# Editing a minibinder against a bacterial DUF4327 protein

The surface covered by this 81-residue minibinder was a patchwork of helix and loop on a bacterial DUF4327 domain-containing protein. Aromatic and amide side chains lay in one region, and a run of charged and hydrophobic residues in another.

Target: MSVNTVPPIRYSLDVIQDEARQLVQKGLVSRQQPIYTLCQYIPAREWVCIECELEQCDFLLRDRIGDLIGREQWDND

Starting binder: SKKKRRPSPRSSPREWDLEDLEEQIELAGINLGEFLAELERSGLSLEEALRRWVEENGFPESAFKELYELLEAYLEKRRRS

In silico complex, binder last:
């Protein structure tokens, strides 16, 4: 049994959404790309946890990143 | 509305038209023309060619399953058209 300083098991949806928003803002992914393209910027062991959390929150990996982060509008409120 | 509606990612790719399938494949990072040329040149099955591509591009197994479904639907639709 190995003890880590941070419980690595659960990402909250909020954290996942924030990371995805940052990647979109940097232009590394786009709102139209599938969620699984995020895996290119996340360590593989963390990605497994993210997949589990997304599934529990009723997201599919093929959903659009824009569907995940919820704010896809173009400057209107 | 003046824009073509994109199909829902929750619908089956088998229901999408060719243009939508092509767009989604390229959005996932596959250069479709290059991939198809390599598929034909190599003589590999779709599964073998896609697994090679996924490994070369560092994608996880879960991405392979999604990409396989897209490419399978595309090839089936192209064959019928």
């Amino acid at each position: 049994m190995s003890v880590n300083t941070v419980p690595p098991i659960r990402y909250s949806l909020d954290v996942i959404q924030d990371e995805a928003r940052q990647l979109v803002q940097k232009g590394l992914v786009s709102r139209q790309q599938p969620i699984y393209t995020l895996c290119q910027y996340i360590p593989a062991r963390e990605w497994v946890c993210i997949e589990c959390e997304l599934e529990q929150c009723d997201f599919l990996l093929r959903d659009r990143i824009g569907d995940l982060i919820g704010r896809e509008q173009w400057d209107n409120d | 509305s003046k824009k073509k509606r994109r199909p829902s990612p929750r619908s089956s790719p088998r229901e999408w038209d060719l243009e939508d399938l092509e767009e989604q494949i390229e959005l996932a990072g596959i250069n479709l023309g290059e991939f198809l040329a390599e598929l034909e040149r190599s003589g590999l099955s779709l599964e073998e060619a896609l697994r090679r591509w996924v490994e070369e591009n560092g994608f996880p197994e879960s991405a392979f399953k999604e990409l396989y479904e897209l490419l399978e639907a595309y090839l089936e639709k192209r064959r019928r058209s």

The target's helices offered Tyr36, Cys39, Gln40, Trp47 and Glu51, while its loops supplied Gln32, Gln33 and the stretch from Asp58 to Arg64. All structures and binding effects here were computed, and none was measured. Each step was compared with the best design so far.

## Step 1: Q24E and L67M

In the binder's first helix, Gln24 had no stable target contact; in its fourth, Leu67 lay against target Tyr36. Together the edits gave a predicted gain and were kept. Met67 still met Tyr36, Glu24 found no steady partner, and binder Arg6 settled beside target Arg64 despite their like charges. Flexible methionine may have suited the ring, but neither edit was tested alone.

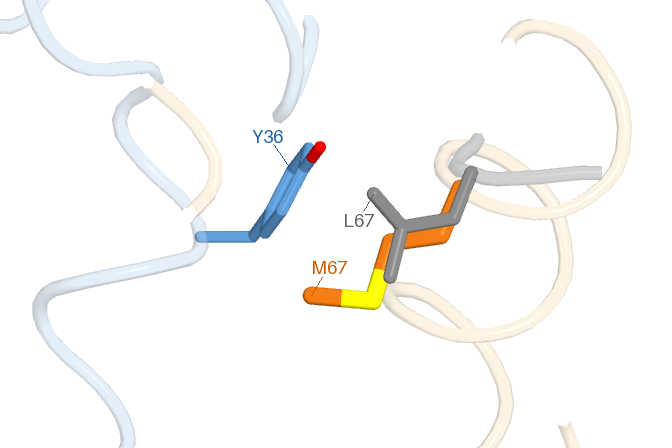
L67M beside target Tyr36, with the old side chain gray, the new one orange and target residues blue. These views use one predicted model apiece and draw its polar contacts as dashes; the text goes by what most predictions agree on, which may be fewer bonds.

## Step 2: S12M

Binder Ser12, in the long opening loop, had no lasting hold on the target. The predicted effect was strongly negative. Methionine found no partner either, and binder Phe59 lost target Cys39, which hardly explained so large a drop.

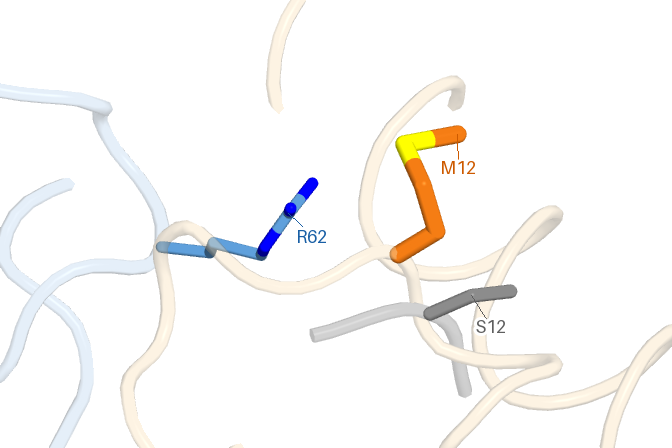
S12M with target Arg62.

## Step 3: R10Y and N57D

The binder's loop residue Arg10 hydrogen-bonded to the target's Asp58 backbone, rested on Leu60 and formed a salt bridge with Asp63. Binder Asn57, in the third helix, had no steady partner. The pair was far inferior by the score, and the complex could not be modelled reliably. Losing arginine's charge was a plausible cause, though Asp57 may have contributed.

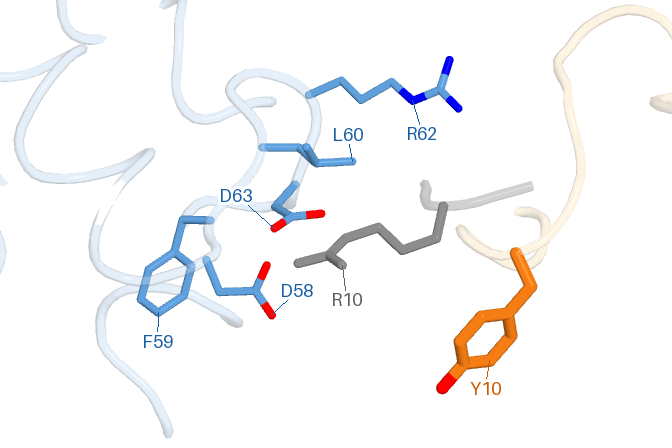
R10Y, overlaid on the earlier pose, with target Asp58, Leu60 and Asp63.

## Step 4: P13W

Pro13, in the binder's opening loop, only grazed target Arg62. Tryptophan was predicted to boost binding and was carried forward. It lay against Arg62, while binder Arg6 eased away from target Arg64. A broad aromatic ring can cover arginine's flat, charged end, which probably helped.

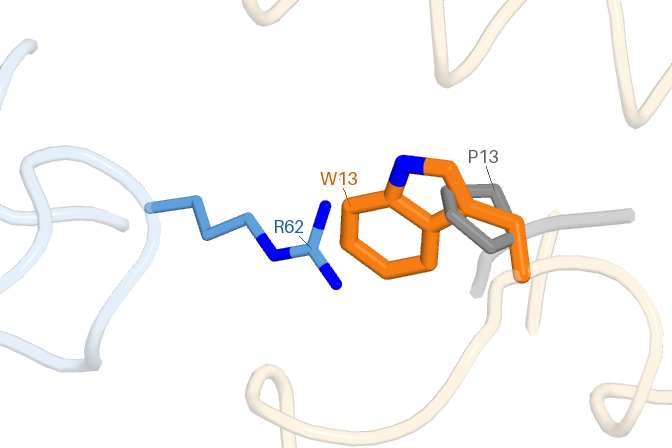
P13W with target Arg62.

## Step 5: L27V and E66D

Leu27, in the binder's first helix, nestled against target Gln32 and Gln33, its backbone hydrogen-bonded to the latter. Glu66, in the fourth, touched target Tyr36 and Arg62. A large predicted loss followed. Val27 kept only the backbone bond, and Asp66 no longer reached Tyr36. Both side chains were shorter, so lost reach may have mattered at either site.

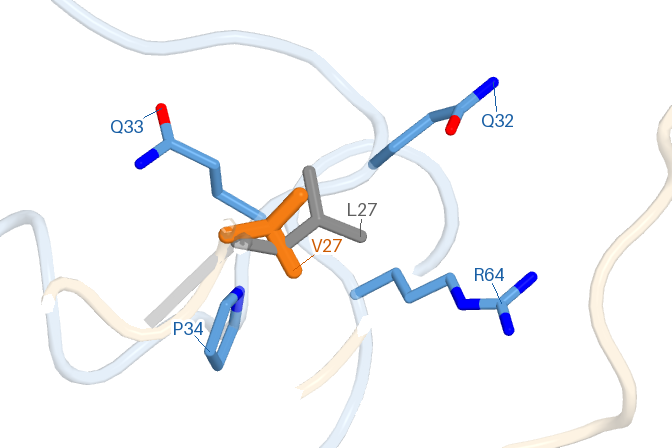
L27V with target Gln32 and Gln33.

## Step 6: L27T

This time binder Leu27, the neighbour of target Gln32 and Gln33, changed alone. The predicted effect was negative. Threonine preserved those contacts, and binder Ala28 picked up target Pro34, so no missing contact explained it. Like valine, threonine is smaller than leucine and less comfortable in a helix, a possible cost for both.

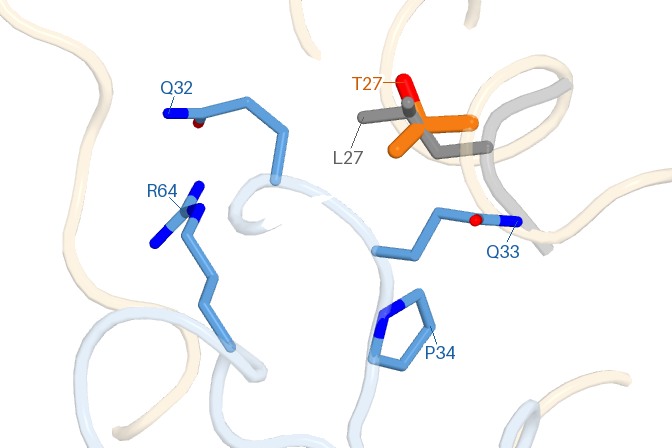
L27T with target Gln32, Gln33 and Pro34.

## Step 7: P9R and W13Y

Binder Pro9 lay along the target loop from Arg62 to Arg64, with a backbone hydrogen bond to Arg62, which binder Trp13 also touched. The edits were predicted to diminish binding sharply. Tyr13 stayed on Arg62, and Arg9 added a bond to its backbone but brought positive charge near target Arg64. Binder Glu69 also lost its salt bridge to Arg62. Repulsion was a possible cause, though the smaller ring could have shared the blame.

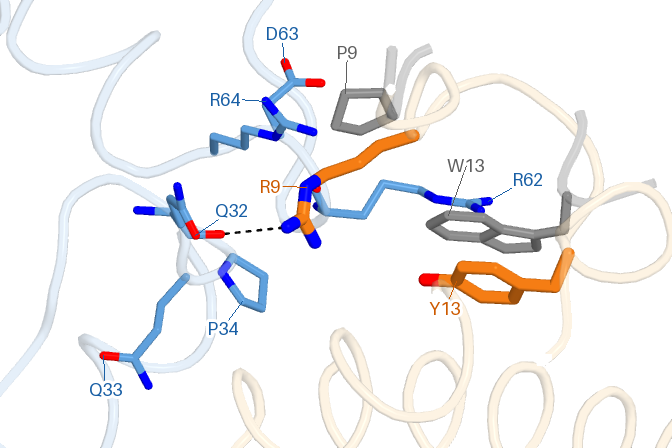
P9R and W13Y with target Arg62, Asp63 and Arg64.

## Step 8: A28I and A63N

These binder alanines, in the first and fourth helices, both sat against target Tyr36. The result was a steep predicted loss, with no trustworthy binding arrangement. Either larger side chain might have crowded the ring.

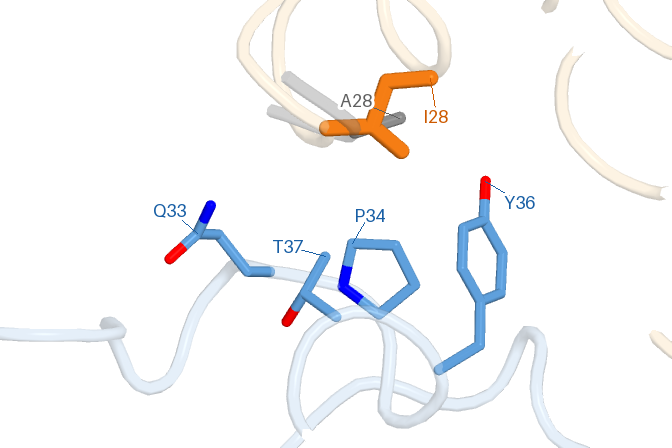
A28I with target Pro34, Tyr36 and Thr37.

## Step 9: P60T

Binder Pro60, in the loop before the fourth helix, touched target Cys39 and Trp47. Threonine was superior by the score and was retained. It held the same partners, while binder Phe59 reached target Thr37 and the backbone of binder Asn57 hydrogen-bonded to target Gln40. Releasing proline's ring constraint may have let the loop settle closer.

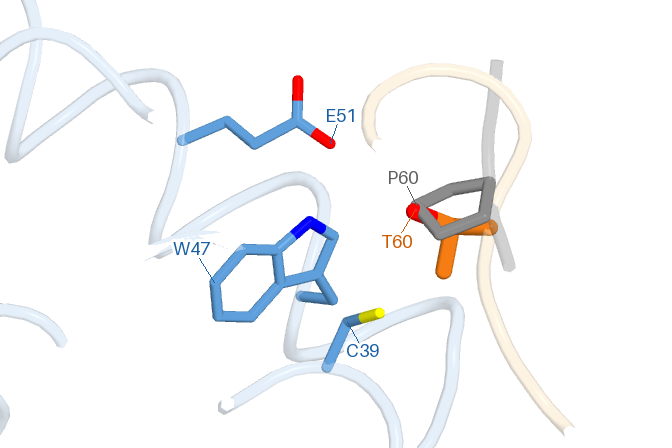
P60T with target Cys39, Trp47 and Glu51.

## Step 10: R5S

Near the binder's amino terminus, Arg5 had no consistent target partner. Predicted binding was essentially unchanged, and the edit was not kept. Serine had no partner either, suggesting that this side chain mattered little.

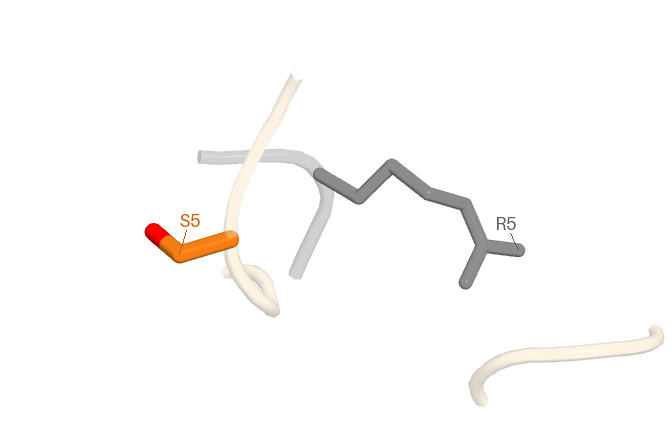
R5S, with the old binder overlaid on the new pose and no target residue close enough to draw.

## Step 11: E15D

Binder Glu15, another loop residue, made no regular contact with the target. The predicted effect was neutral, so glutamate stayed. Aspartate preserved the charge and also went unpartnered. Binder Ser62 lost a hydrogen bond to target Trp47 at no evident cost.

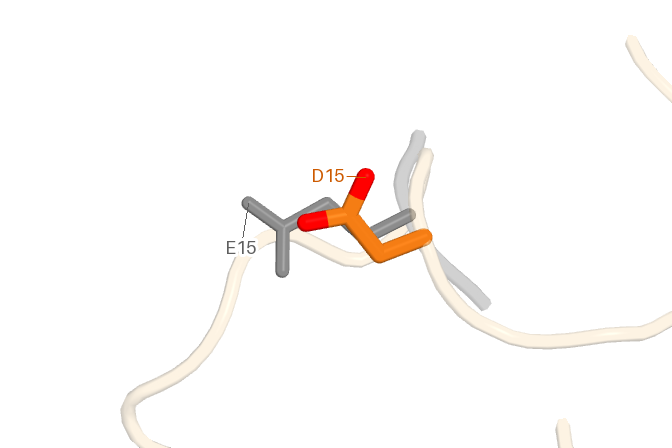
E15D, with no target residue close enough to draw.

## Step 12: N57D

Binder Asn57 now bonded through its backbone to target Gln40. Aspartate was predicted to diminish binding. It only brushed Gln40, and other contacts slipped, including binder Phe59 with target Thr37. Since the lost bond came from the backbone, the new charge probably acted indirectly, by shifting this segment.

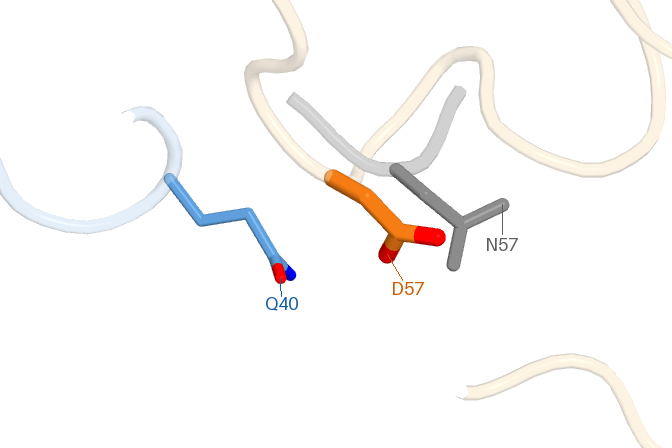
N57D with target Gln40.

## Step 13: P9N and R10L

Binder Pro9 and Arg10 together gripped the target loop between Asp58 and Arg64. Replacing them produced a large predicted loss. Asn9 retained just the backbone bond to target Arg62, and Leu10 scarcely reached that residue. Proline's close fit and arginine's salt bridge had vanished together, so their shares could not be separated.

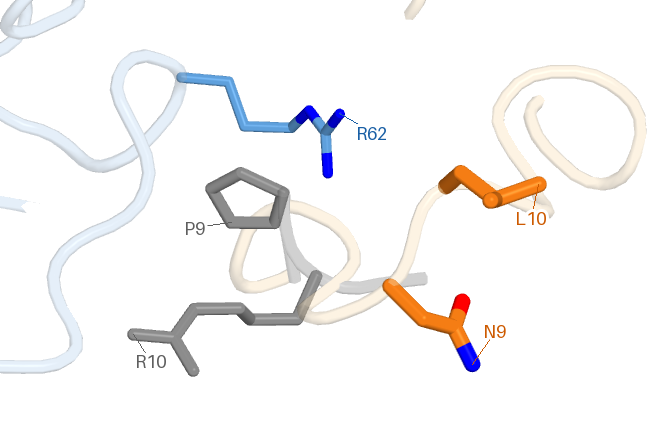
P9N and R10L with target Arg62, the old binder overlaid on the new pose.

## Step 14: K4V

Lys4, in the binder's leading tail, had no persistent target contact. Valine scored about level and was not adopted. It too lacked a partner, and although binder Arg10 lay less closely against target Asp63, their salt bridge survived.

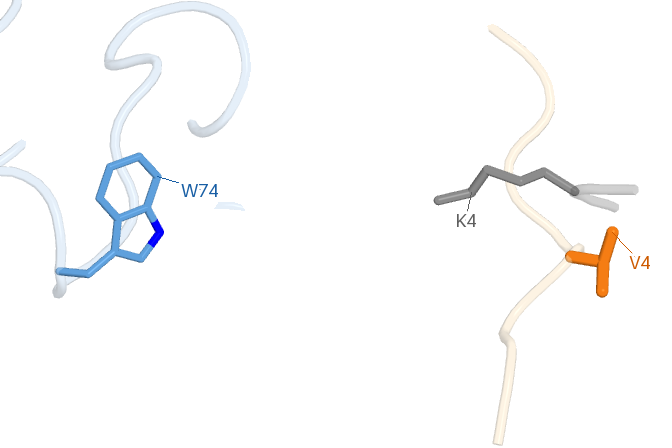
K4V with target Trp74.

## Step 15: P9W

Here binder Pro9, lying along target Arg62 to Arg64, was edited alone. The variant was inferior by the score. Tryptophan made no stable contact, and neighbouring Arg10 lost its bond to the target's Asp58 backbone and its fit against Leu60 and Asp63. All the replacements tried here removed proline's rigidity, which may have positioned the loop.

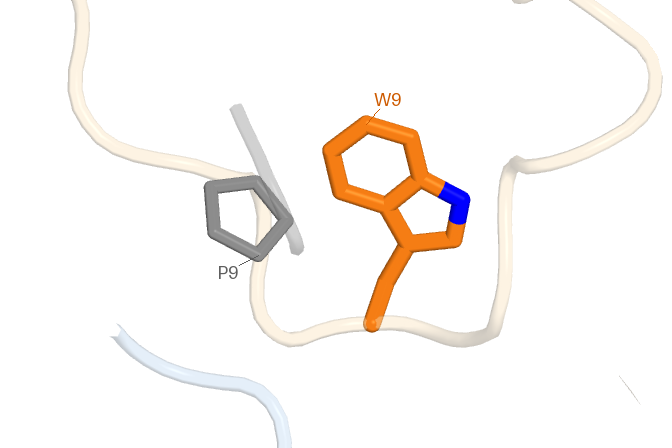
P9W, with the old binder overlaid on the new pose and no target residue close enough to draw.

## Step 16: E66S

Binder Glu66 rested against target Tyr36. With serine, the predicted effect was heavily negative. Ser66 still touched the ring, but binder Pro9, Arg10 and Ser62 each lost a contact. Together with the earlier aspartate variant, this hinted that glutamate's length helped seat the binder, though the local contacts did not show how.

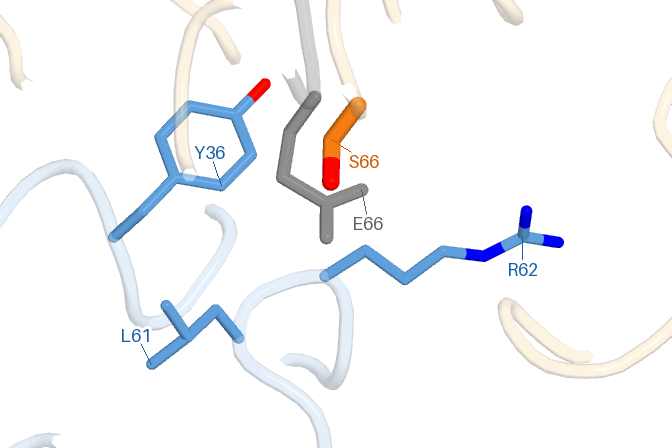
E66S with target Tyr36, Leu61 and Arg62.

## Step 17: A28H

Binder Ala28 presented only a methyl group to target Tyr36. Histidine was predicted to diminish binding greatly. Yet it touched target Pro34 and Tyr36 and hydrogen-bonded to the tyrosine. Those additions did not explain the drop; as with isoleucine, the space may have been too tight.

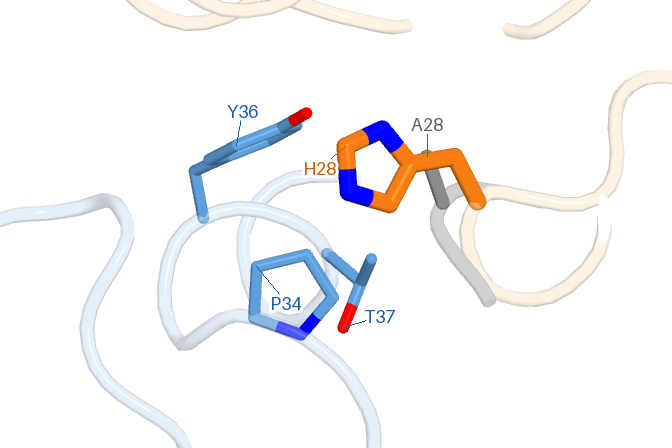
A28H with target Pro34, Tyr36 and Thr37.

## Step 18: S62Y

Ser62, in the binder's fourth helix, hydrogen-bonded to target Trp47 and Glu51. Tyrosine brought a predicted loss. Its ring lay against target Tyr36 and Leu61, both bonds disappeared, and binder Thr60 lost Trp47. A short hydroxyl side chain apparently suited this polar spot better.

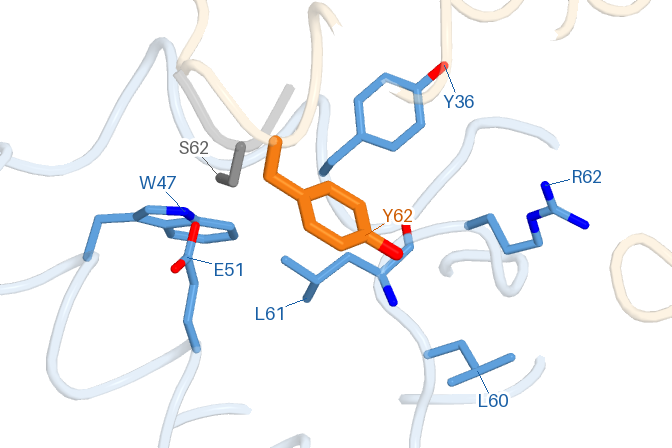
S62Y with target Tyr36, Trp47, Glu51 and Leu61.

## Step 19: F59A

The binder's loop residue Phe59 covered target Thr37, Cys39 and Gln40. Alanine proved inferior by the score. It made only glancing contact with Cys39, and binder Asn57 lost its bond to Gln40. The ring had probably both filled this patch and steadied the loop.

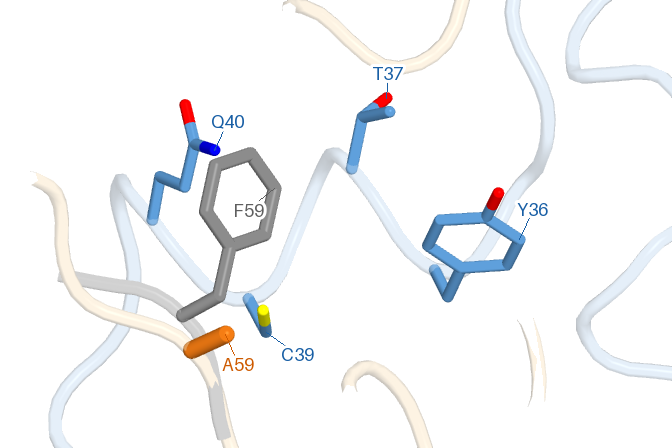
F59A with target Thr37, Cys39 and Gln40.

## What this target wanted

The best design overall came from step 9 and carried Q24E, L67M, P13W and P60T.

Final binder: SKKKRRPSPRSSWREWDLEDLEEEIELAGINLGEFLAELERSGLSLEEALRRWVEENGFTESAFKEMYELLEAYLEKRRRS

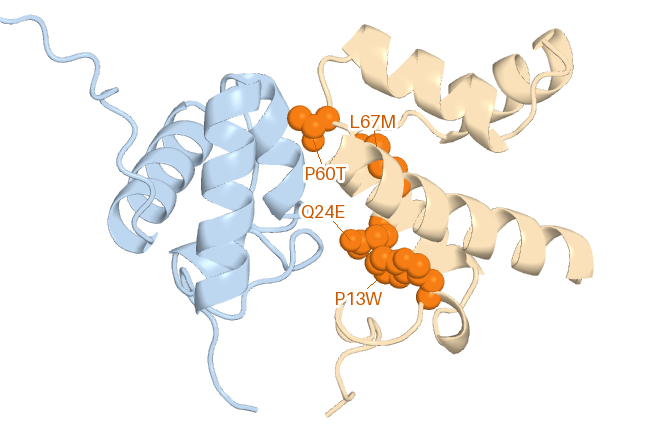
The final complex, with the target pale blue, the binder pale orange and side chains changed from the start as orange spheres.

It was far superior to the start by the score, with a confidently predicted interface. In that model, binder Glu24 formed a salt bridge with target Arg64, a contact not seen when the edit was introduced.

Around target Tyr36, the predictions favored a small Ala28 and a long Glu66 on the binder, with Ala63 and Met67 completing the cradle, although those two were never varied alone. Nearby, they favored binder Leu27 against the target's Gln32 and Gln33, aromatic Phe59 and threonine at position 60 over target Cys39, neutral Asn57 beside target Gln40, and small, polar Ser62 facing target Trp47 and Glu51.

Along the target's charged loop, they favored a rigid Pro9 on the binder and a broad Trp13 against target Arg62. Binder Arg10 paired with target Asp63, though it was only ever replaced alongside other edits.

The changes to avoid, by these predictions, were bulk at binder positions 28 and 62, shorter side chains at 27, 59 and 66, negative charge at 57, methionine at 12 and loss of the proline at 9.